The target is a DUF2500 family protein from Bacillota: MKKEEAIIRVEATLVNKQTANYNAVEGLEDPMEMYELDFEANGKIVSFEVSIFEYQVVEVGMKGLLVYKGVDLISFGNWIKDFKMK

The starting nanobody, numbered sequentially along its chain: QVQLQESGGGLVQPGGSLRLSCAASGFDFEYYRMSWVRQAPGEGREWVSYIGRTSLYIYYARSVKGRFTIARDNVKNTLYLLMDSLKSDDTAVYYCARGGLKLSEPFEYDHWGQGTQVTVSS

Here is the predicted structure of the unmutated complex.
């Protein structure tokens, strides 16, 4: 069992962008819209749920420093930034 | 082995509150989308609420929106459902359910808890 996730900093390539729109769930009031980014780093794929704003500012093939903690994306290159990191 | 164990159910009066917990073990909880699903006597299972791997994506069934709150604690490997303003129609066995790993299949559940009974009775 993990106790605490370390912050990981790694050069990565954005290799896939995914959306899901799902409105067939019985009783769902609003459409379910979700966005994910998939990165390749060190021969592995790591994926993150992101906001539409983060989703819209990157394209497949971009390379940069990926910073994350567990499942939480912190930053990617100069396109996705955290207020505490530059 | 993958285990999901619900707790926190009980008997409450209409207008009351309960907090359900689902303790997860045997898998990397933080990587899985999770839902609460309920089943009233003599009825099929009804989806209640969904939470993504983070708290960025949270959705509710129309019947519970504004009254229920889903949350997760990935450090404690625990899923929660805070239920307020309970009504007799909320009487059911509540299950936590582990969703699939694909974004396009958020409601494909591969593991279920044993359930916890919630009874709202005047």
């Amino acid at each position: 069992m993990k106790k605490e996730e370390a912050i990981i900093r790694v050069e990565a390539t954005l290799v896939n962008k995914q959306t899901a729109n799902y409105n067939a769930v019985e009783g769902l009031e609003d459409p379910m819209e979700m966005y994910e980014l998939d990165f390749e780093a060190n021969g592995k794929i790591v994926s993150f749920e992101v906001s539409i704003f983060e989703y819209q500012v990157v394209e497949v093939g971009m390379k940069g420093l990926l910073v994350y903690k567990g499942v939480d994306l912190i930053s990617f290159g100069n396109w996705i930034k955290d207020f505490k990191m530059k | 082995q993958v285990q999901l164990q619900e707790s926190g159910g009980g008997l409450v009066q209409p207008g009351g509150s309960l907090r359900l917990s689902c303790a997860a073990s045997g898998f990397d909880f933080e990587y899985y989308r999770m839902s609460w699903v309920r089943q009233a006597p003599g009825e099929g299972r009804e989806w209640v609420s969904y939470i993504g791997r983070t708290s960025l994506y949270i959705y509710y069934a129309r019947s519970v929106k504004g009254r229920f709150t889903i949350a997760r604690d990935n450090v404690k490997n625990t899923l929660y459902l805070l239920m307020d303003s309970l009504k007799s129609d909320d009487t059911a066995v509540y299950y936590c359910a582990r969703g699939g790993l694909k974004l396009s299949e958020p409601f494909e559940y591969d593991h279920w808890g044993q359930g916890t009974q919630v009874t709202v009775s005047s």

All structures and effects on binding here are computed predictions, presumably reasonable but not measured.

Does changing binder leucine 103 to phenylalanine and serine 104 to isoleucine reduce predicted binding? Leu103 lies against target Gln18, Thr19, Ala20, Met34 and Glu36, while Ser104 grazes Ala20.

No, it increases it, and this variant becomes the parent sequence. Phe103 keeps those contacts and adds target Tyr35, and the Ile104 backbone hydrogen-bonds to target Tyr22, although binder Thr54 loses its bonds to target Glu49. The ring may cover these strands more fully, but either substitution could be responsible.

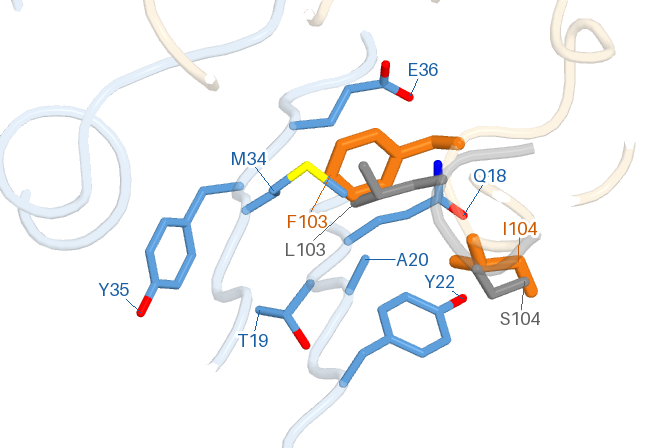
Leucine 103 to phenylalanine and serine 104 to isoleucine, old side chains gray and new orange, with target Ala20, Tyr22, Met34 and Tyr35 in blue. The close-ups each come from a single predicted structure, whose polar contacts are dashed; the text counts only contacts that most of the models share.

If binder arginine 33 went to serine and phenylalanine 107 to leucine, would the nanobody lose grip? Arg33 forms salt bridges with target Glu36 and Glu49, and Phe107 rests on target Val25 and Met32.

Yes, its predicted grip would loosen greatly. Ser33 makes no lasting contact, and Leu107 retains only target Val25. Lost charge pairing and reduced hydrophobic cover may both contribute.

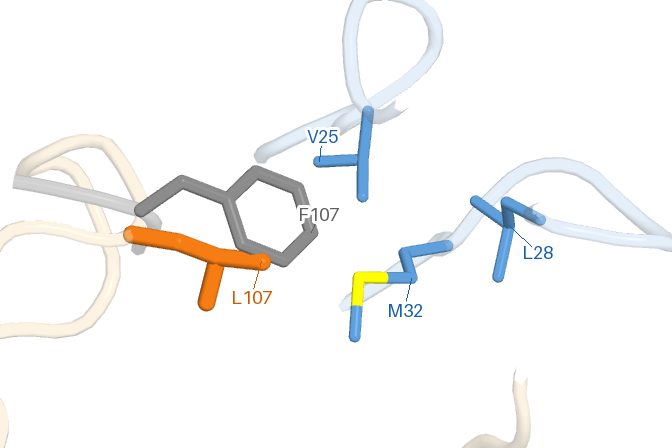
Phenylalanine 107 to leucine, with target Val25, Leu28 and Met32.

Assume binder glutamate 30, beside target Glu5 and Val71, and tyrosine 50, against target Met32 and Met34, both change to histidine. Is binding predicted to drop?

Yes, steeply. His30 replaces a like-charge encounter with a hydrogen bond to target Glu5, but His50 has no stable partner. Uncovering the methionines probably outweighs any relief from repulsion.

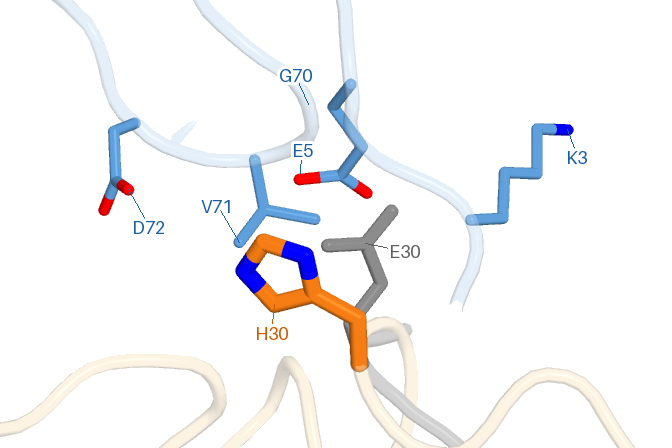
Glutamate 30 to histidine, with target Glu5 and Val71.

Does changing binder arginine 33 and phenylalanine 103 to aspartate improve complementarity? Arg33 pairs with target Glu36 and Glu49, while Phe103 spans the target strands at Gln18 to Ala20 and Met34 to Glu36.

No, predicted binding worsens greatly, and the nanobody cannot be placed reliably. There are no contacts to interpret, but new negative charges near the target's glutamates would plausibly be repelled.

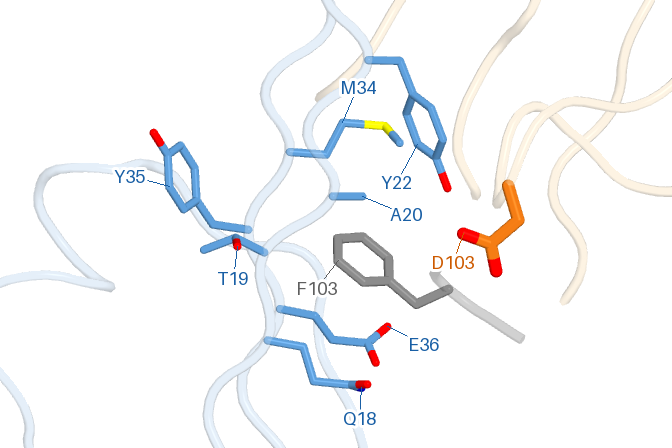
Phenylalanine 103 to aspartate, overlaid on the parent's pose, with target Gln18, Met34 and Glu36.

Does changing nanobody tyrosine 50 to arginine and phenylalanine 103 to tyrosine make a better binder? Both old rings touch target Met34, with Tyr50 also covering Met32 and Phe103 the strands around Ala20.

No, it is predicted to make a much worse one, with no dependable binding arrangement. A charge against the methionines is a likely cause, though the added hydroxyl cannot be judged separately.

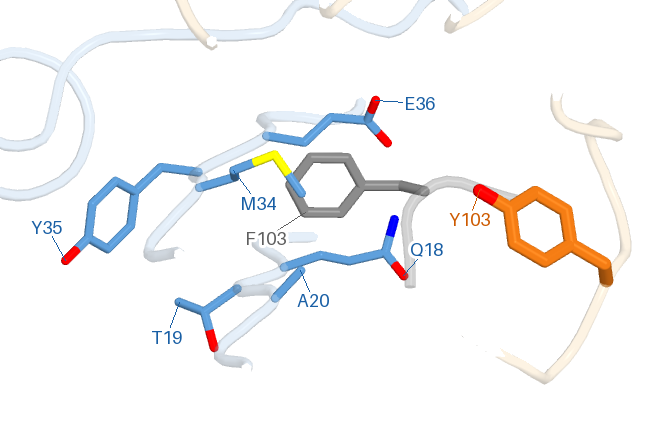
Phenylalanine 103 to tyrosine, overlaid on the parent's pose, with target Ala20, Met34 and Tyr35.

Is changing tyrosine 50 to serine and phenylalanine 103 to leucine likely to make the binder stickier? This round replaces the same rings, on the target's methionine pair and neighboring strands.

No, it is predicted to be far less sticky. Ser50 makes no consistent contact. Leu103 loses target Tyr35, while its backbone takes over the bond to target Tyr22 from binder Ile104. Both smaller side chains probably leave hydrophobic surface uncovered.

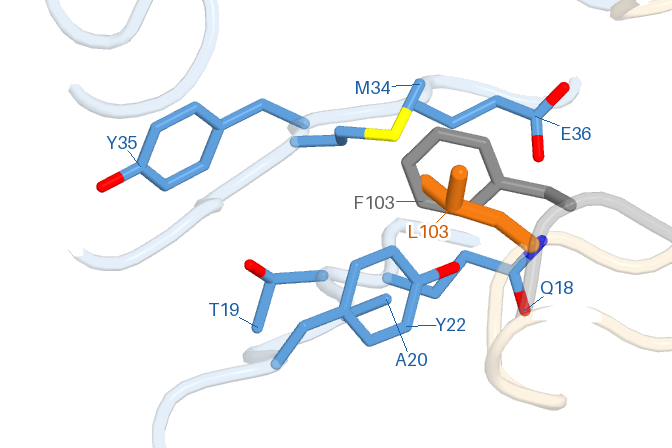
Phenylalanine 103 to leucine, with target Tyr22, Met34 and Tyr35.

Does changing binder glutamate 30 to glutamine and isoleucine 104 to serine reduce predicted binding? Glu30 touches target Val71 near the like-charged Glu5, and Ile104 bonds through its backbone to target Tyr22.

No, it increases it, and both substitutions pass into the parent sequence. Gln30 stays on target Val71 and hydrogen-bonds to Glu5, plausibly turning repulsion into attraction, although this round does not isolate that effect. Ser104 keeps the backbone bond, which apparently needs no bulky side chain.

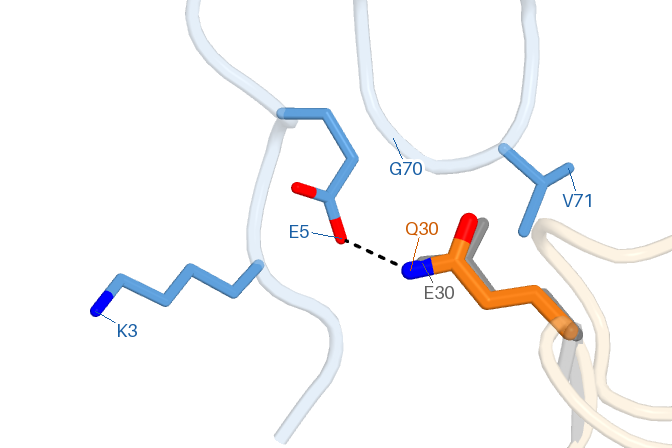
Glutamate 30 to glutamine, with target Glu5 and Val71.

If binder phenylalanine 103 went to leucine and phenylalanine 107 to tyrosine, would the nanobody lose grip? Phe103 covers the target strands, including Tyr35, and Phe107 now touches target Tyr22, Glu26 and Met32.

Yes, its modelled grip would loosen sharply. Leu103 gives up target Tyr35, while Tyr107 sits against target Tyr22 and Val25, leaving Glu26 and Met32. Poorer packing at both sites may explain the loss.

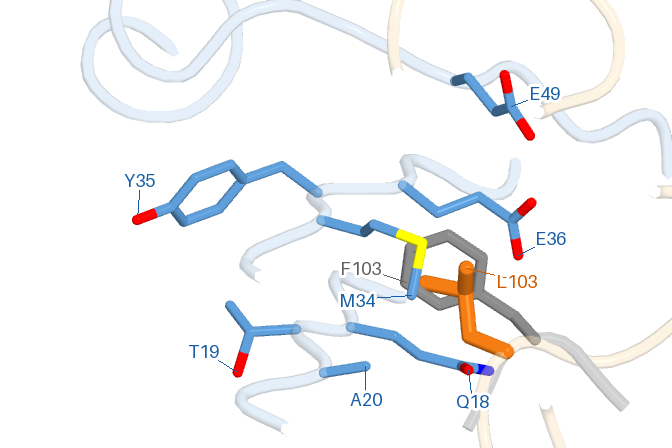
Phenylalanine 103 to leucine, with target Ala20, Met34 and Tyr35.

Assume binder tyrosine 57 changes to phenylalanine and phenylalanine 103 to tryptophan. Tyr57 touches target Met34 and Glu49 and hydrogen-bonds to the backbone of Tyr35 and Val50, while Phe103 also reaches target Tyr35. Is binding predicted to drop?

Yes, it is. Phe57 still lies against the target but lacks the hydroxyl for those bonds, and Trp103 loses target Tyr35. A larger ring apparently does not ensure a closer fit.

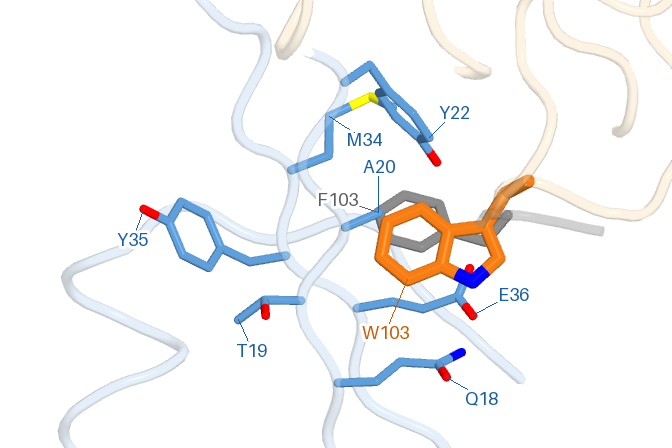
Phenylalanine 103 to tryptophan, with target Ala20, Met34 and Tyr35.

Does changing binder arginine 33 to aspartate and glutamate 105 to phenylalanine improve complementarity? Arg33 bridges target Glu36 and Glu49, whereas Glu105 only brushes target Tyr22.

No, computed binding worsens. Asp33 puts a like charge near target Glu49, and Phe105 merely skims target Tyr22 and Val25. Binder Lys102 gains a salt bridge to target Glu36, perhaps partly offsetting the charge reversal.

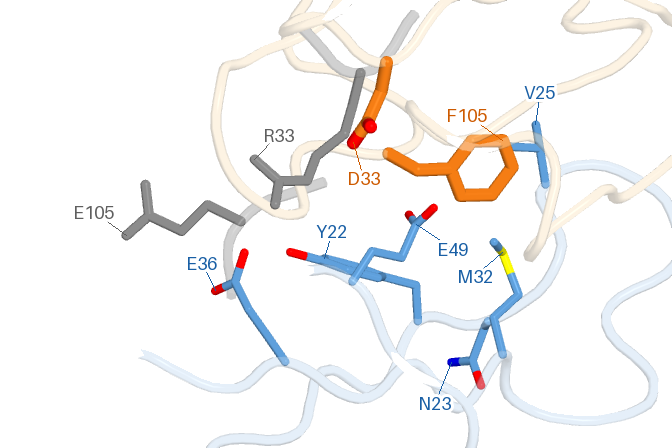
Arginine 33 to aspartate and glutamate 105 to phenylalanine, with target Tyr22, Val25, Glu36 and Glu49.

Does changing nanobody tyrosine 59 to phenylalanine and phenylalanine 107 to arginine make a better binder? Tyr59 covers target Met32 and Met34 and bonds to the Glu33 backbone. Phe107 meets target Tyr22, Glu26 and Met32.

No, the prediction is a worse one. Phe59 keeps the methionines but loses the hydrogen bond, and Arg107 retains only target Tyr22. Binder Tyr50 also leaves target Met32, so both the hydroxyl and the aromatic cover may matter.

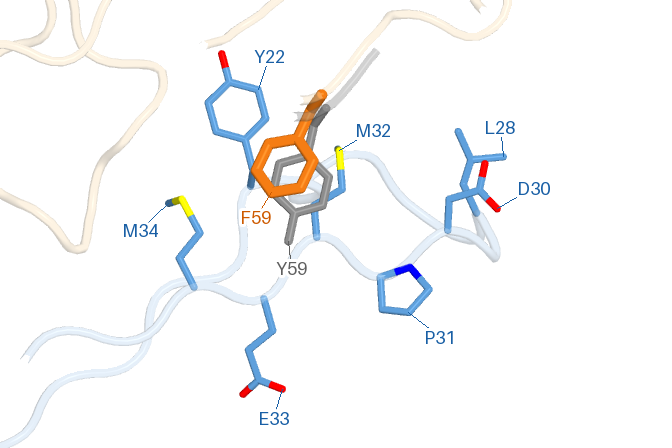
Tyrosine 59 to phenylalanine, with target Met32, Glu33 and Met34.

Is changing tyrosine 57 to methionine and tyrosine 59 to arginine likely to make the binder stickier? Both tyrosines touch target Met34 and hydrogen-bond to the target backbone.

No, it is expected to be much less sticky. Met57 touches only target Met32, while Arg59 meets target Leu28 and Met32 and bonds to the Pro31 backbone. These contacts seem a poor exchange for target Met34 and the original bonds.

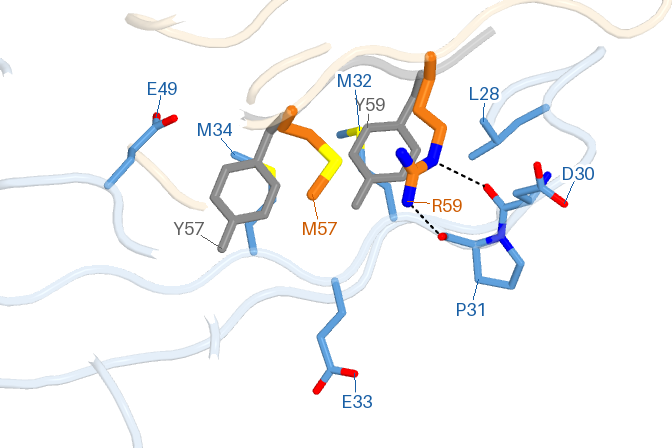
Tyrosine 57 to methionine and tyrosine 59 to arginine, with target Leu28, Pro31, Met32 and Met34.

Does changing binder tyrosine 57 to glutamine and proline 106 to serine reduce predicted binding? Tyr57 lies on target Met34 and Glu49 and bonds to nearby backbone, and Pro106 nestles against target Tyr22, Met32 and Met34.

Yes, it reduces it greatly. Gln57 preserves the tyrosine's partners and bonds, but Ser106 only grazes target Met34. Lost proline packing is a likely cause, though the missing aromatic ring may also count.

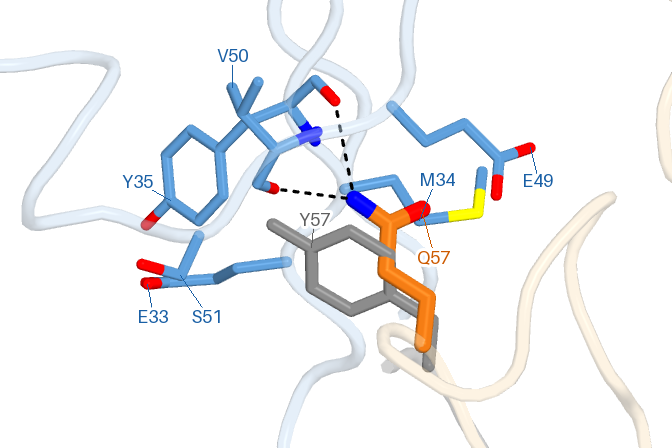
Tyrosine 57 to glutamine, with target Met34, Tyr35, Glu49 and Val50.

If binder arginine 53 went to phenylalanine and tyrosine 57 to threonine, would the nanobody lose grip? Arg53 forms a salt bridge with target Glu36, hydrogen-bonds with Ser47 and Glu49, and touches Val71. Tyr57 bonds to the target backbone at Tyr35 and Val50.

Yes, its predicted grip would loosen severely, and no trustworthy complex emerges. Phenylalanine cannot supply the charge, and threonine is probably too short to reach the tyrosine's partners.

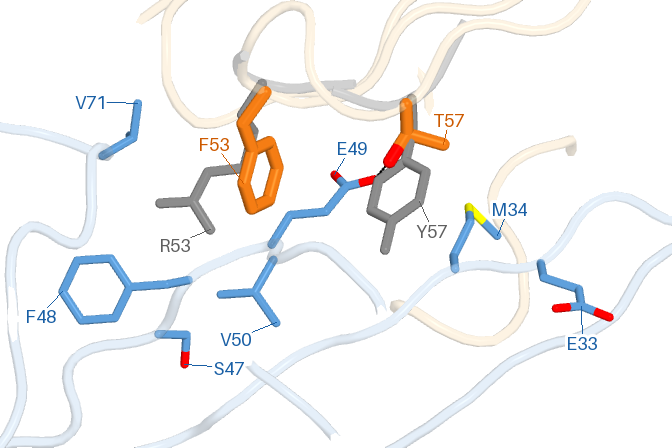
Arginine 53 to phenylalanine and tyrosine 57 to threonine, with target Met34, Ser47, Glu49 and Val50.

Assume binder glutamine 30, which meets target Glu5 and Val71, changes to phenylalanine, and arginine 33, paired with target Glu36 and Glu49, to histidine. Is binding predicted to drop?

Yes, it is predicted to fall. Phe30 keeps target Val71 but cannot hydrogen-bond to Glu5, and His33 finds no steady partner. Being shorter and mostly neutral, histidine seems a poor stand-in for arginine.

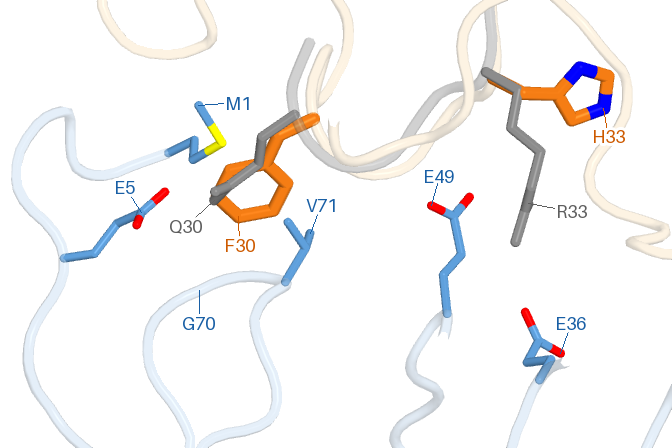
Glutamine 30 to phenylalanine and arginine 33 to histidine, with target Glu5, Glu36, Glu49 and Val71.

Does changing binder tyrosine 57 to histidine and phenylalanine 103 to isoleucine improve complementarity? Tyr57 bonds to the backbone of target Tyr35 and Val50, and Phe103 stretches across the target strands from Thr19 to Tyr35.

No, modelled binding worsens. His57 keeps those bonds and adds one to target Glu49, while Ile103 loses target Thr19. Small packing losses, including binder Tyr59 leaving target Met34, may add up, but the contacts give no clear explanation.

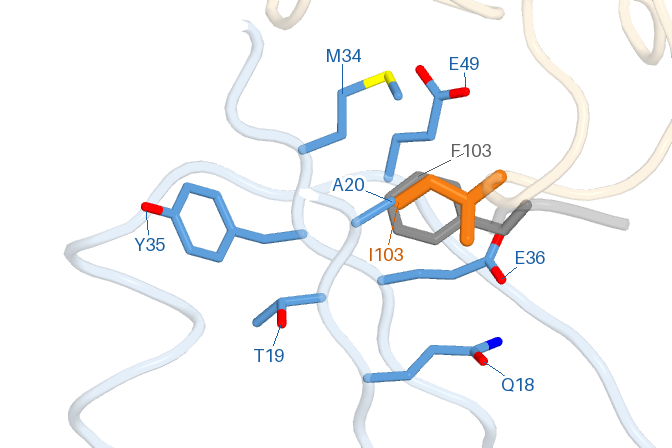
Phenylalanine 103 to isoleucine, with target Thr19, Met34 and Tyr35.

Does changing nanobody glutamine 30 to tyrosine and phenylalanine 103 to methionine make a better binder? Gln30 meets target Glu5 and Val71, and Phe103 spans the target strands carrying Ala20 and Met34.

No, it is predicted to make a worse one. Tyr30 loses the bond to target Glu5, and Met103 loses target Gln18, Thr19 and Ala20. A narrow, flexible chain probably spans the strands less well than a flat ring.

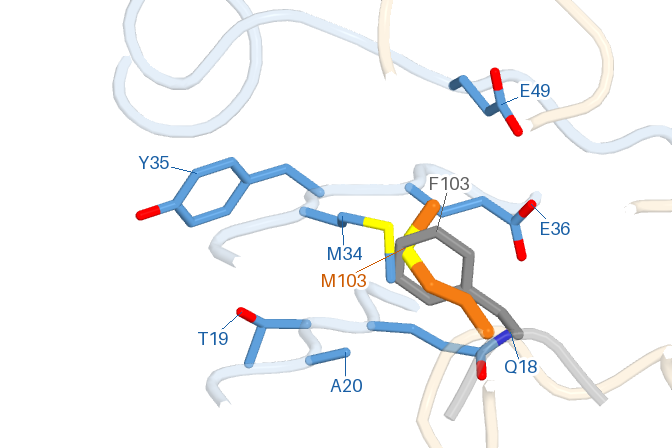
Phenylalanine 103 to methionine, with target Gln18, Thr19, Ala20 and Met34.

Is changing tyrosine 59 to serine and proline 106 to isoleucine likely to make the binder stickier? Both touch target Met32 and Met34, and Tyr59 bonds to the backbone of target Glu33.

No, it is computed to be far less sticky. Ser59 keeps only target Met32, which Ile106 loses, and binder Arg53 no longer pairs with target Glu36. Disturbing the cluster around the methionines may unsettle neighboring contacts.

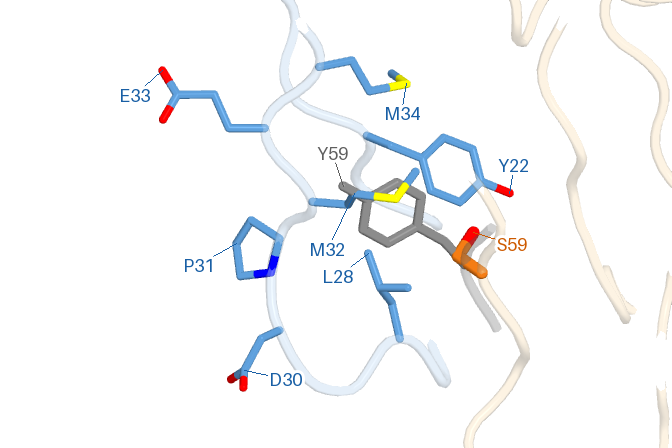
Tyrosine 59 to serine, with target Met32, Glu33 and Met34.

Does changing binder tyrosine 50 to arginine and leucine 56 to phenylalanine reduce predicted binding? Tyr50 covers target Met32 and Met34, and Leu56 rests against target Glu49 and Val50.

Yes, it reduces it greatly, leaving the nanobody's placement uncertain. Both rounds with Arg50 end this way, suggesting that the methionines tolerate a charge here poorly. The effect of Phe56 alone is unknown.

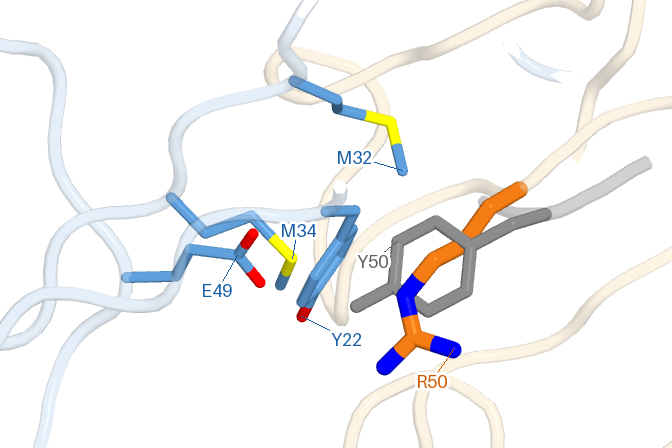
Tyrosine 50 to arginine, with target Tyr22, Met32 and Met34.

The best design comes from the seventh round and is predicted to bind far better than the start, with moderate confidence in its interface. Its net substitutions are glutamate 30 to glutamine and leucine 103 to phenylalanine: QVQLQESGGGLVQPGGSLRLSCAASGFDFQYYRMSWVRQAPGEGREWVSYIGRTSLYIYYARSVKGRFTIARDNVKNTLYLLMDSLKSDDTAVYYCARGGLKFSEPFEYDHWGQGTQVTVSS

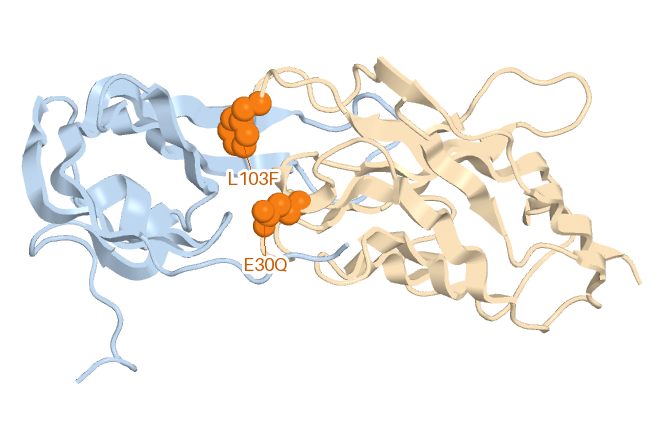
The final complex, target pale blue and binder pale orange, with binder Gln30 and Phe103 as orange spheres.

What does this target want from a binder? Every substitution comes paired with another, so preferences at single positions are inferences. The predictions favor rings around target Met32 and Met34, supplied by binder Tyr50, Tyr57, Tyr59, Pro106 and Phe107, with Tyr57 and Tyr59 also hydrogen-bonding to the target backbone. They favor phenylalanine at binder position 103 to span the strands, and long positive side chains at 33 and 53 to meet target Glu36 and Glu49. At binder position 30 they favor a neutral hydrogen-bonding group facing target Glu5, while serine suffices at 104.

They disfavor acidic side chains near the target's glutamates, small or charged replacements for the rings around its methionines, and hydrophobic substitutions that sacrifice a hydrogen bond.